# A nanobody against an antibiotic biosynthesis monooxygenase from Devosia sp.

A tryptophan on a helix marked the binding site on this Devosia sp. antibiotic biosynthesis monooxygenase, in a surface otherwise rich in arginine and aspartate. All structures and binding effects reported here were computed, and none was measured.

Target sequence: MRFINIWFKCRPGEAEQLLAIFRPMLPWIRARDGVLYFEPSLRDAEPDTVLVSECFASDAAHAAMWATPEFRRVGDALDRLVISRRVDVHHADTVLTDMRGDDPPDAGTGRLPPQTPADPP

Starting nanobody: QVQLVESGGGLVQPGGSLRLSCVASGFTVSSYSINWFRQAPGKEREFVAGVGSYEGTLYYADSVKGRFTVSRDDAKNTVYLQMNSLKPEDTGVYYCKRYDPVELEDLWGQGTQVTVSS

Structure prediction before any mutation:
Amino acid sequence: MRFINIWFKCRPGEAEQLLAIFRPMLPWIRARDGVLYFEPSLRDAEPDTVLVSECFASDAAHAAMWATPEFRRVGDALDRLVISRRVDVHHADTVLTDMRGDDPPDAGTGRLPPQTPADPP
Amino acid sequence: QVQLVESGGGLVQPGGSLRLSCVASGFTVSSYSINWFRQAPGKEREFVAGVGSYEGTLYYADSVKGRFTVSRDDAKNTVYLQMNSLKPEDTGVYYCKRYDPVELEDLWGQGTQVTVSS
């Protein structure tokens, strides 16, 4: 699995414009093969920063999404607003999801297809 | 090795023109989004103009529309910024940038100074 946290820094007042680029694309993004989650958010203490938390089944699944015309257009539009970014990349073999209470059965499952433990970053 | 090198900056009077060049090495410029940003002293970098990775779509900040033209020469592996009708508020260091979404990496040039003053 490939986990990515990206902190996008925008100019003051431009963070909502950056979110507006993602928002109409989220259903399409989340439907891509090997996308486990894709979650943009505002940061309460850093109003000019958008955090995007992403999880892909593999490095190949991440690269395949970025190769699409649809997501290349998203990237082109984002790059106009982003003045800096921080990227943290993690690799793991599995995701453990713990559900508490009466949550829907598919909420936060995060389950991945089986994959080889030797898949390097 | 991959790099971007800007050139063509200088001192110019208001209403003048400059042409900036962004020469790419170690990668094909048409495979990426290449964007010009500028930074005035004490301010954040801001988008100016760029060429998208998908179909070479051209983008402009509202403040430069009709005055600036971005273009790409694939044979020279270069992106240009033609700046016309320059104003004092156009003063700053101009950078070109490439983002690699697979490697999750920004590549910035060193920048070229543009000064518009009478």

Residues are numbered sequentially along each chain, without an antibody scheme. Initially, the binder's CDR2 lay against target Arg72, Arg73, Asp76 and Arg80, and its CDR3 spanned Trp66, Asp79 and Arg85. Each round made replacements in the best binder so far, called the reference.

## CDR2 and CDR3 along the helices

Round 1 paired Y54F in CDR2 with P101V in CDR3 and was predicted to be strongly deleterious. Binder Tyr54 had packed against target Pro69 and Arg73, its backbone hydrogen-bonding to Asp76, while Pro101 had rested on target Trp66. The variant could not be placed reliably, so the lost hydroxyl and the lost proline rigidity both remained possible causes.

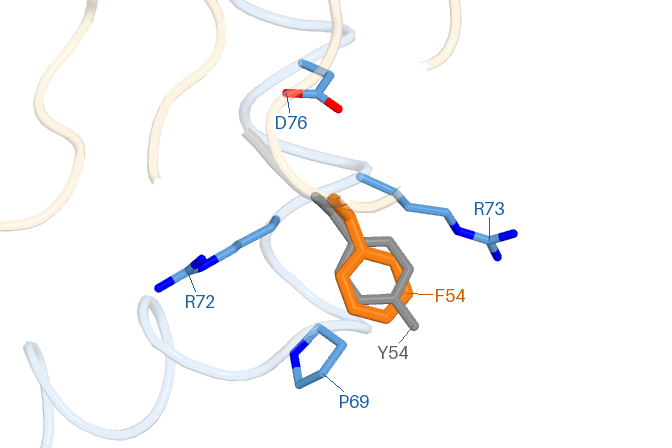
Y54F beside target Pro69, Arg72, Arg73 and Asp76, with the old side chain gray, the new one orange and target residues blue. These views use one predicted model apiece and draw its polar contacts as dashes; some don't hold up in repeat predictions, and the text doesn't count them.

In round 2, S33Q and Y54M sent computed binding sharply down. Ser33 in CDR1 had only grazed target Asp76 and Asp79. Glutamine may have needed more room, or methionine may have covered target Arg73 less well than a ring, but no dependable structure emerged.

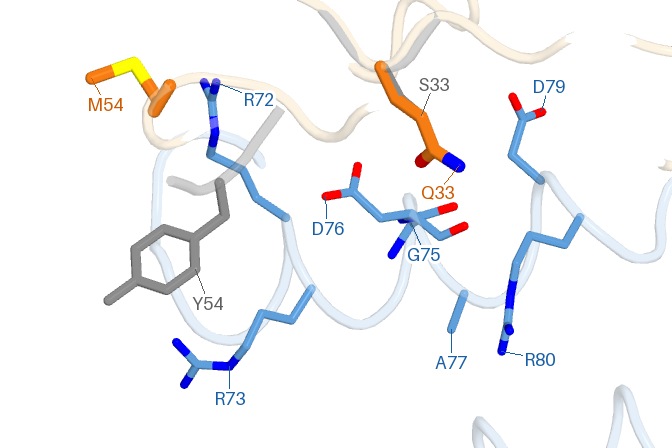
S33Q and Y54M, overlaid on the reference pose, near target Arg73, Asp76 and Asp79.

Round 3, S53Q with V102N, was also predicted to be highly deleterious. Binder Ser53 had hydrogen-bonded to target Arg72 and Asp76, and the Val102 backbone to target Arg2. The binding mode became uncertain, perhaps because glutamine was too long to reproduce serine's close bond to Asp76.

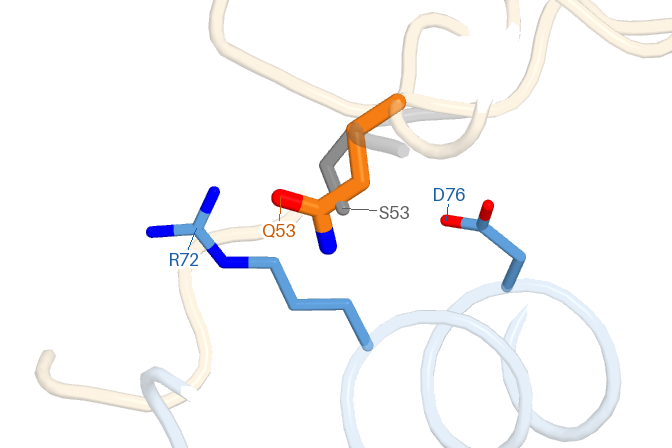
S53Q with target Arg72 and Asp76.

With G52R and Y99M in round 4, computed binding fell steeply. Binder Gly52 had just reached target Asp76, and Tyr99 had packed on target Trp66 and Arg85. No credible complex formed in the model, and arginine may have been too bulky for the glycine's place.

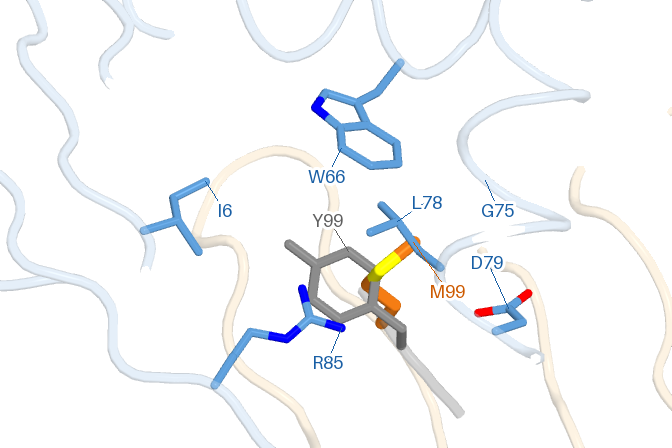
Y99M near target Trp66, Asp79 and Arg85.

Round 5 combined Y54N and P101L, for a large drop in computed binding. The side chains that had packed on target Arg73 and Trp66 changed together, and the orientation of the nanobody was left unresolved.

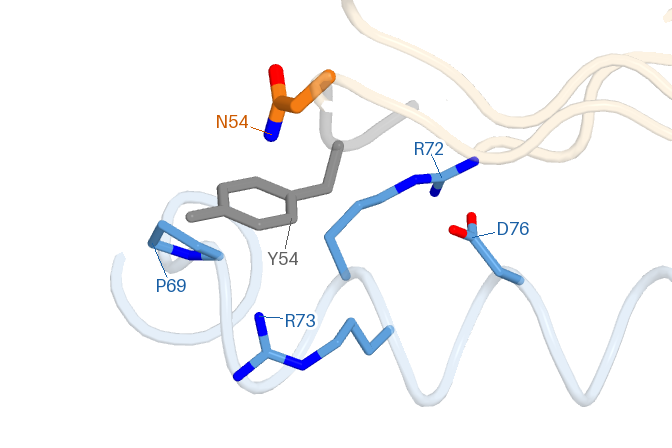
Y54N beside target Pro69, Arg72, Arg73 and Asp76.

Y54M and L104I, in round 6, were predicted to be severely deleterious. Binder Leu104 had packed against target Ile4, His62 and Val87. Isoleucine kept its hydrophobic character, but without a trustworthy structure its effect could not be separated from the loss of the Tyr54 ring.

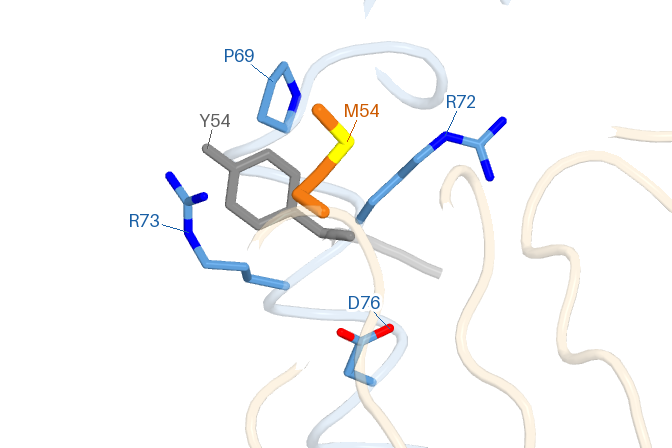
Y54M beside target Pro69, Arg72, Arg73 and Asp76.

Round 7 introduced Y99G and P101N, and computed binding went up. Gly99 gave up the tyrosine's packing and only brushed target Asp79. Asn101 kept the contact with target Trp66 and added a hydrogen bond to Arg85, while binder Val102 also settled on Trp66. Target Asp79 lost its hydrogen bond with binder Asn35 and its salt bridge with Lys97. A more flexible CDR3 may have fitted better, though neither replacement was tested alone. Both entered the reference.

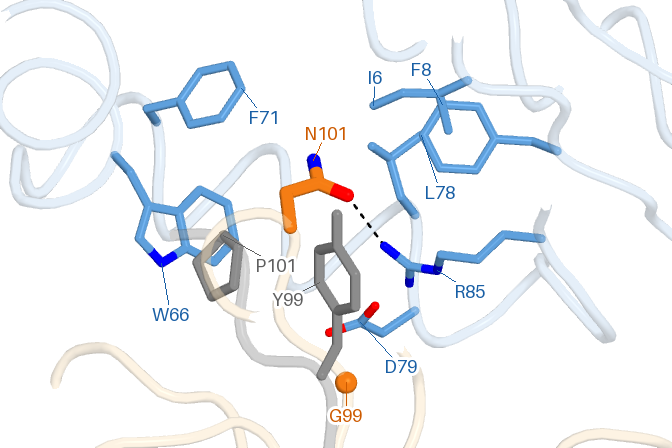
Y99G and P101N among target Trp66, Leu78, Asp79 and Arg85.

## Around target Asp79, Arg80 and Arg85

In round 8, S53R with K97F was predicted to be strongly deleterious. Binder Ser53 had bonded to target Asp76, and Lys97 in CDR3 to the backbone of target Asp79 and Val82. Phenylalanine's side chain cannot donate such bonds, which may help explain why no convincing arrangement was found.

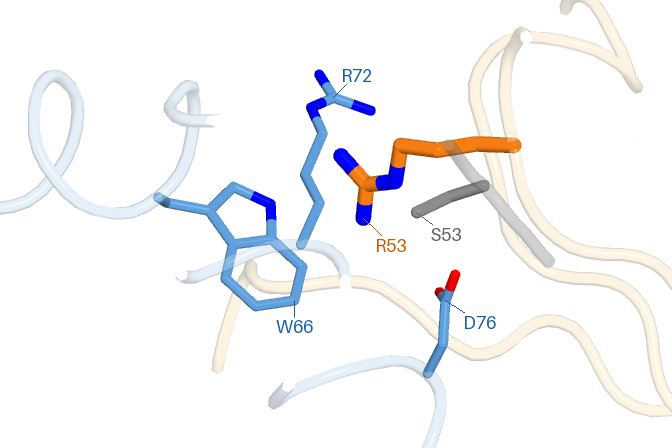
S53R, overlaid on the reference pose, near target Trp66, Arg72 and Asp76.

Computed binding dropped far in round 9, with Y59I and K97T. Tyr59 in CDR2 had packed against target Arg80, a natural partner for an aromatic face. The ring was removed, threonine was probably too short for the lysine's bonds, and the placement became unreliable.

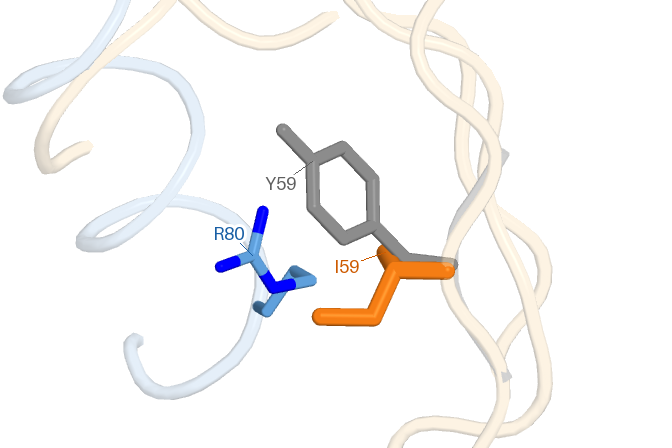
Y59I, overlaid on the reference pose, beside target Arg80.

Round 10 tested D100L alone, and computed binding went down. Binder Asp100 had made little contact, whereas leucine packed on target Trp66, Leu78, Asp79 and Arg85, and new backbone hydrogen bonds appeared. However, binder Asn101 left Trp66, and Lys97 lost its bond to the target Asp79 backbone. The added packing apparently came at the expense of more useful contacts.

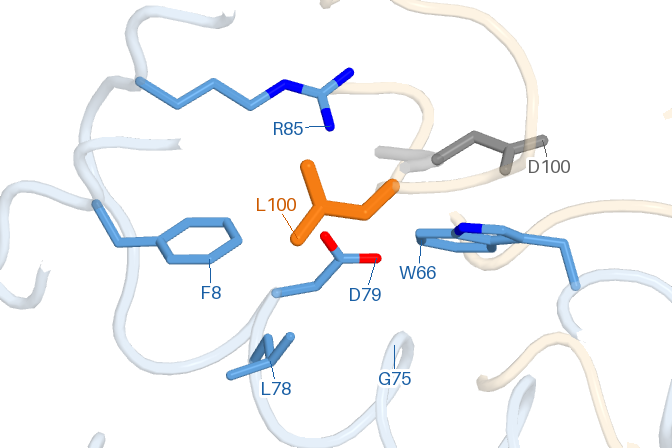
D100L among target Trp66, Leu78, Asp79 and Arg85.

Y59R and N101S in round 11 were predicted to be very deleterious. The first set a positive charge beside target Arg80, and the second shortened the side chain that had reached target Trp66 and Arg85. Either could have accounted for the poorly defined complex.

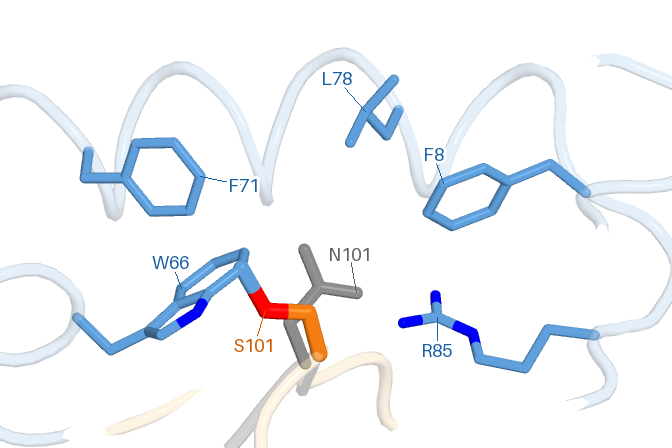
N101S near target Trp66, Leu78 and Arg85.

Round 12, Y54N with Y59R, lowered computed binding greatly. Both CDR2 tyrosines had packed on target arginines, Arg73 and Arg80 respectively, and with both rings gone the model found no settled fit.

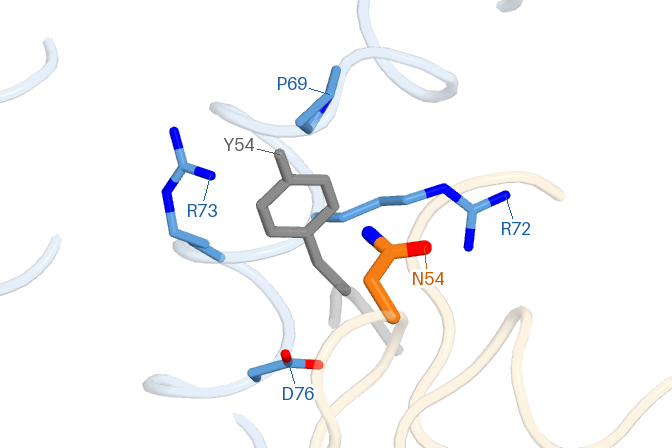
Y54N beside target Pro69, Arg72, Arg73 and Asp76.

## The Trp66 patch and the Asp76 helix

In round 13, V102H and L104G in CDR3 were predicted to be beneficial. His102 packed on target Trp66 as valine had, while Gly104 largely gave up the leucine's contact with target Val87. Binder Trp108 gained packing on target Ile83, Glu44 shifted from Ile83 to target Pro12, and the Ser53 backbone regained a bond to target Arg72. Ring-to-ring contact or a looser loop could have been responsible, and both replacements were kept.

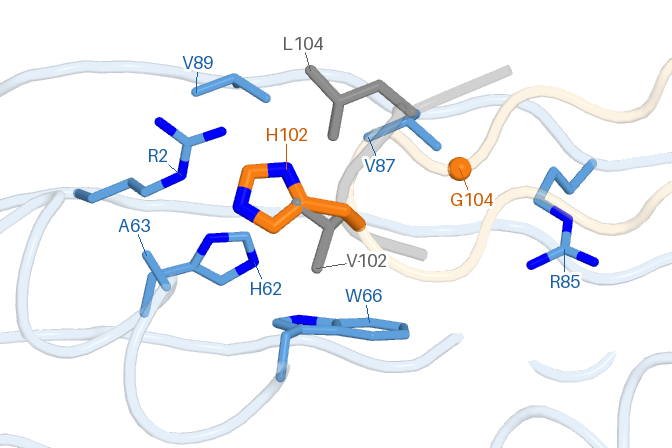
V102H and L104G near target His62, Trp66, Arg85 and Val87.

Round 14 brought Y54M and K97S, and computed binding went far down. Again the binder lost its ring against target Arg73, along with the amine that had bonded to the backbone of target Asp79 and Val82. The resulting structure was too uncertain to interpret.

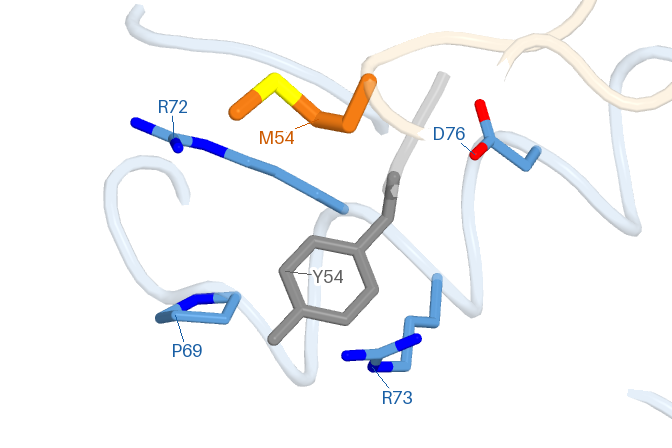
Y54M beside target Pro69, Arg72, Arg73 and Asp76.

The CDR1 pair S33Y and N35K, in round 15, was predicted to be markedly deleterious. Binder Ser33 had by then formed a hydrogen bond to target Asp79, while Asn35 lay at the edge of target Asp79 and Arg80. Two larger side chains may have crowded the helix, though no reliable structure showed this.

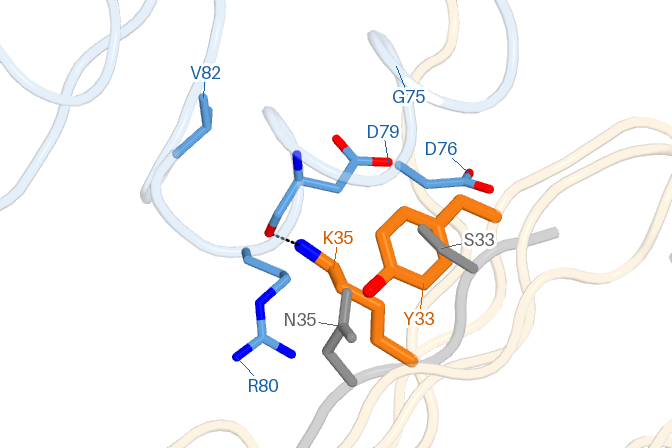
S33Y and N35K near target Asp76, Asp79 and Arg80.

With G52S alone in round 16, computed binding rose. Like glycine, the serine scarcely touched target Asp76. Binder Glu55 gained a salt bridge with target Arg73, while the backbones of Ser53 and Tyr54 lost bonds to target Arg72 and Asp76. The benefit thus seemed indirect, through a repositioned CDR2, and Ser52 joined the reference.

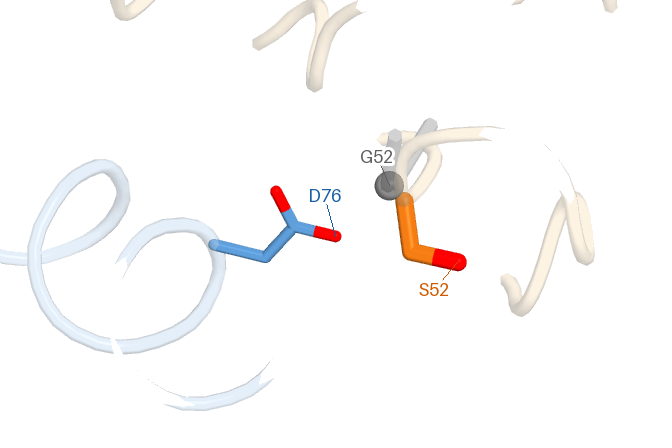
G52S beside target Asp76.

Round 17 combined G99Y and H102I and was predicted to be strongly deleterious. The restored tyrosine packed on target Gly75 and Asp79 instead of its original partners, and Ile102 packed on target Ile6 and Trp66. Binder Asn35 regained its bond to Asp79, but Ser33 traded its own for one to target Asp76, and framework Phe37 left target Arg80. The bulkier CDR3 may have shifted the binder along the helix.

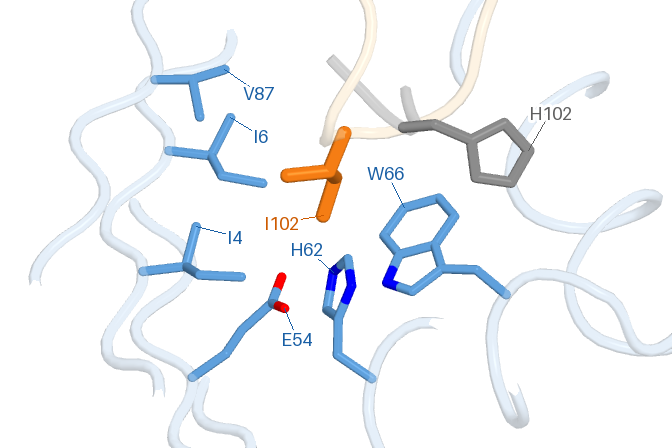
H102I near target Ile6, His62, Trp66 and Val87.

Computed binding declined in round 18, with S52T and D106G. Thr52 packed on target Asp76, but Gly106 in CDR3 lost the aspartate's packing and salt bridge with target Arg85. Binder Lys97 lost its bond to the target Asp79 backbone, and Trp108 left target Ile83. These losses plausibly outweighed the removal of a negative charge near Asp79.

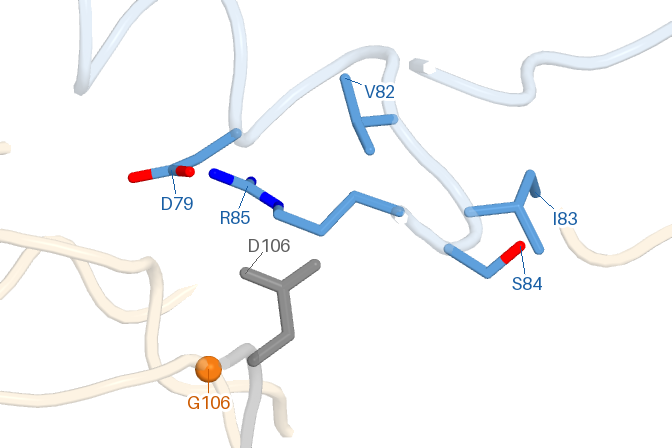
D106G near target Asp79, Ile83 and Arg85.

In round 19, S33N alone was predicted to be highly deleterious. Asparagine kept serine's packing on target Asp76 and its hydrogen bond to Asp79. Binder Lys97 gained a salt bridge with Asp79, and Trp108 lost contact with target Ile83. These modest changes did not explain so large an effect.

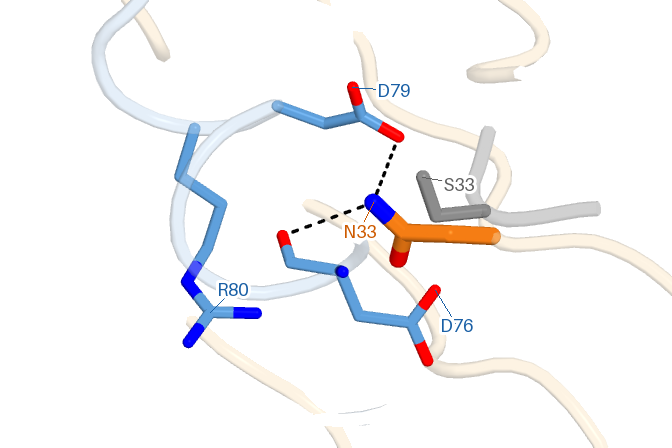
S33N with target Asp76, Asp79 and Arg80.

## The whole interface

The best design came from round 16 and carried G52S, Y99G, P101N, V102H and L104G. Its computed binding was far above that of the starting nanobody, and its interface was modelled with confidence.

Final nanobody: QVQLVESGGGLVQPGGSLRLSCVASGFTVSSYSINWFRQAPGKEREFVAGVSSYEGTLYYADSVKGRFTVSRDDAKNTVYLQMNSLKPEDTGVYYCKRGDNHEGEDLWGQGTQVTVSS

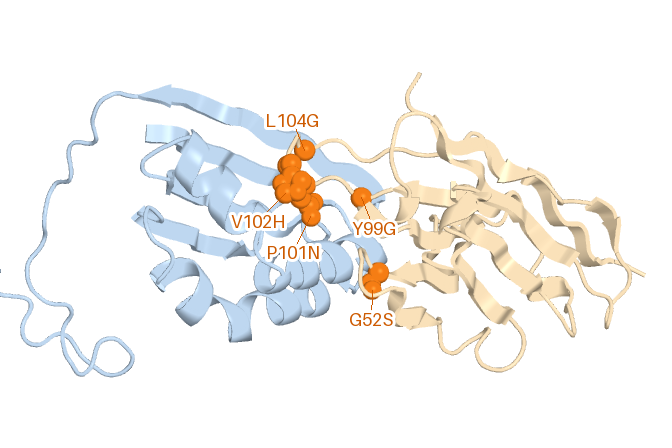
The final complex, with the target pale blue, the binder pale orange and the side chains that differ from the start as orange spheres.

The predictions favored a CDR3 with Asn101 and His102 against target Trp66, flanked by glycines at 99 and 104, although these arrived in pairs. Along the target's Asp76 and Asp79, they favored small serines at binder positions 33, 52 and 53, with Lys97 bonding to the backbone of Asp79 and Val82.

The target's arginines were met by acids or aromatic rings. Binder Glu46, Glu55 and Asp106 paired with Arg11, Arg73 and Arg85, respectively. Binder Tyr54 packed on Arg72, and Phe37, Phe47 and Tyr59 on Arg80, while Phe37 and Trp108 covered target Ile83.

The clearest replacements to avoid were S33N and D100L, each predicted to be deleterious on its own. Enlarging Ser53, removing the acid at 106, or replacing Tyr54, Tyr59 or Lys97 also accompanied lower computed binding, but always alongside a second change.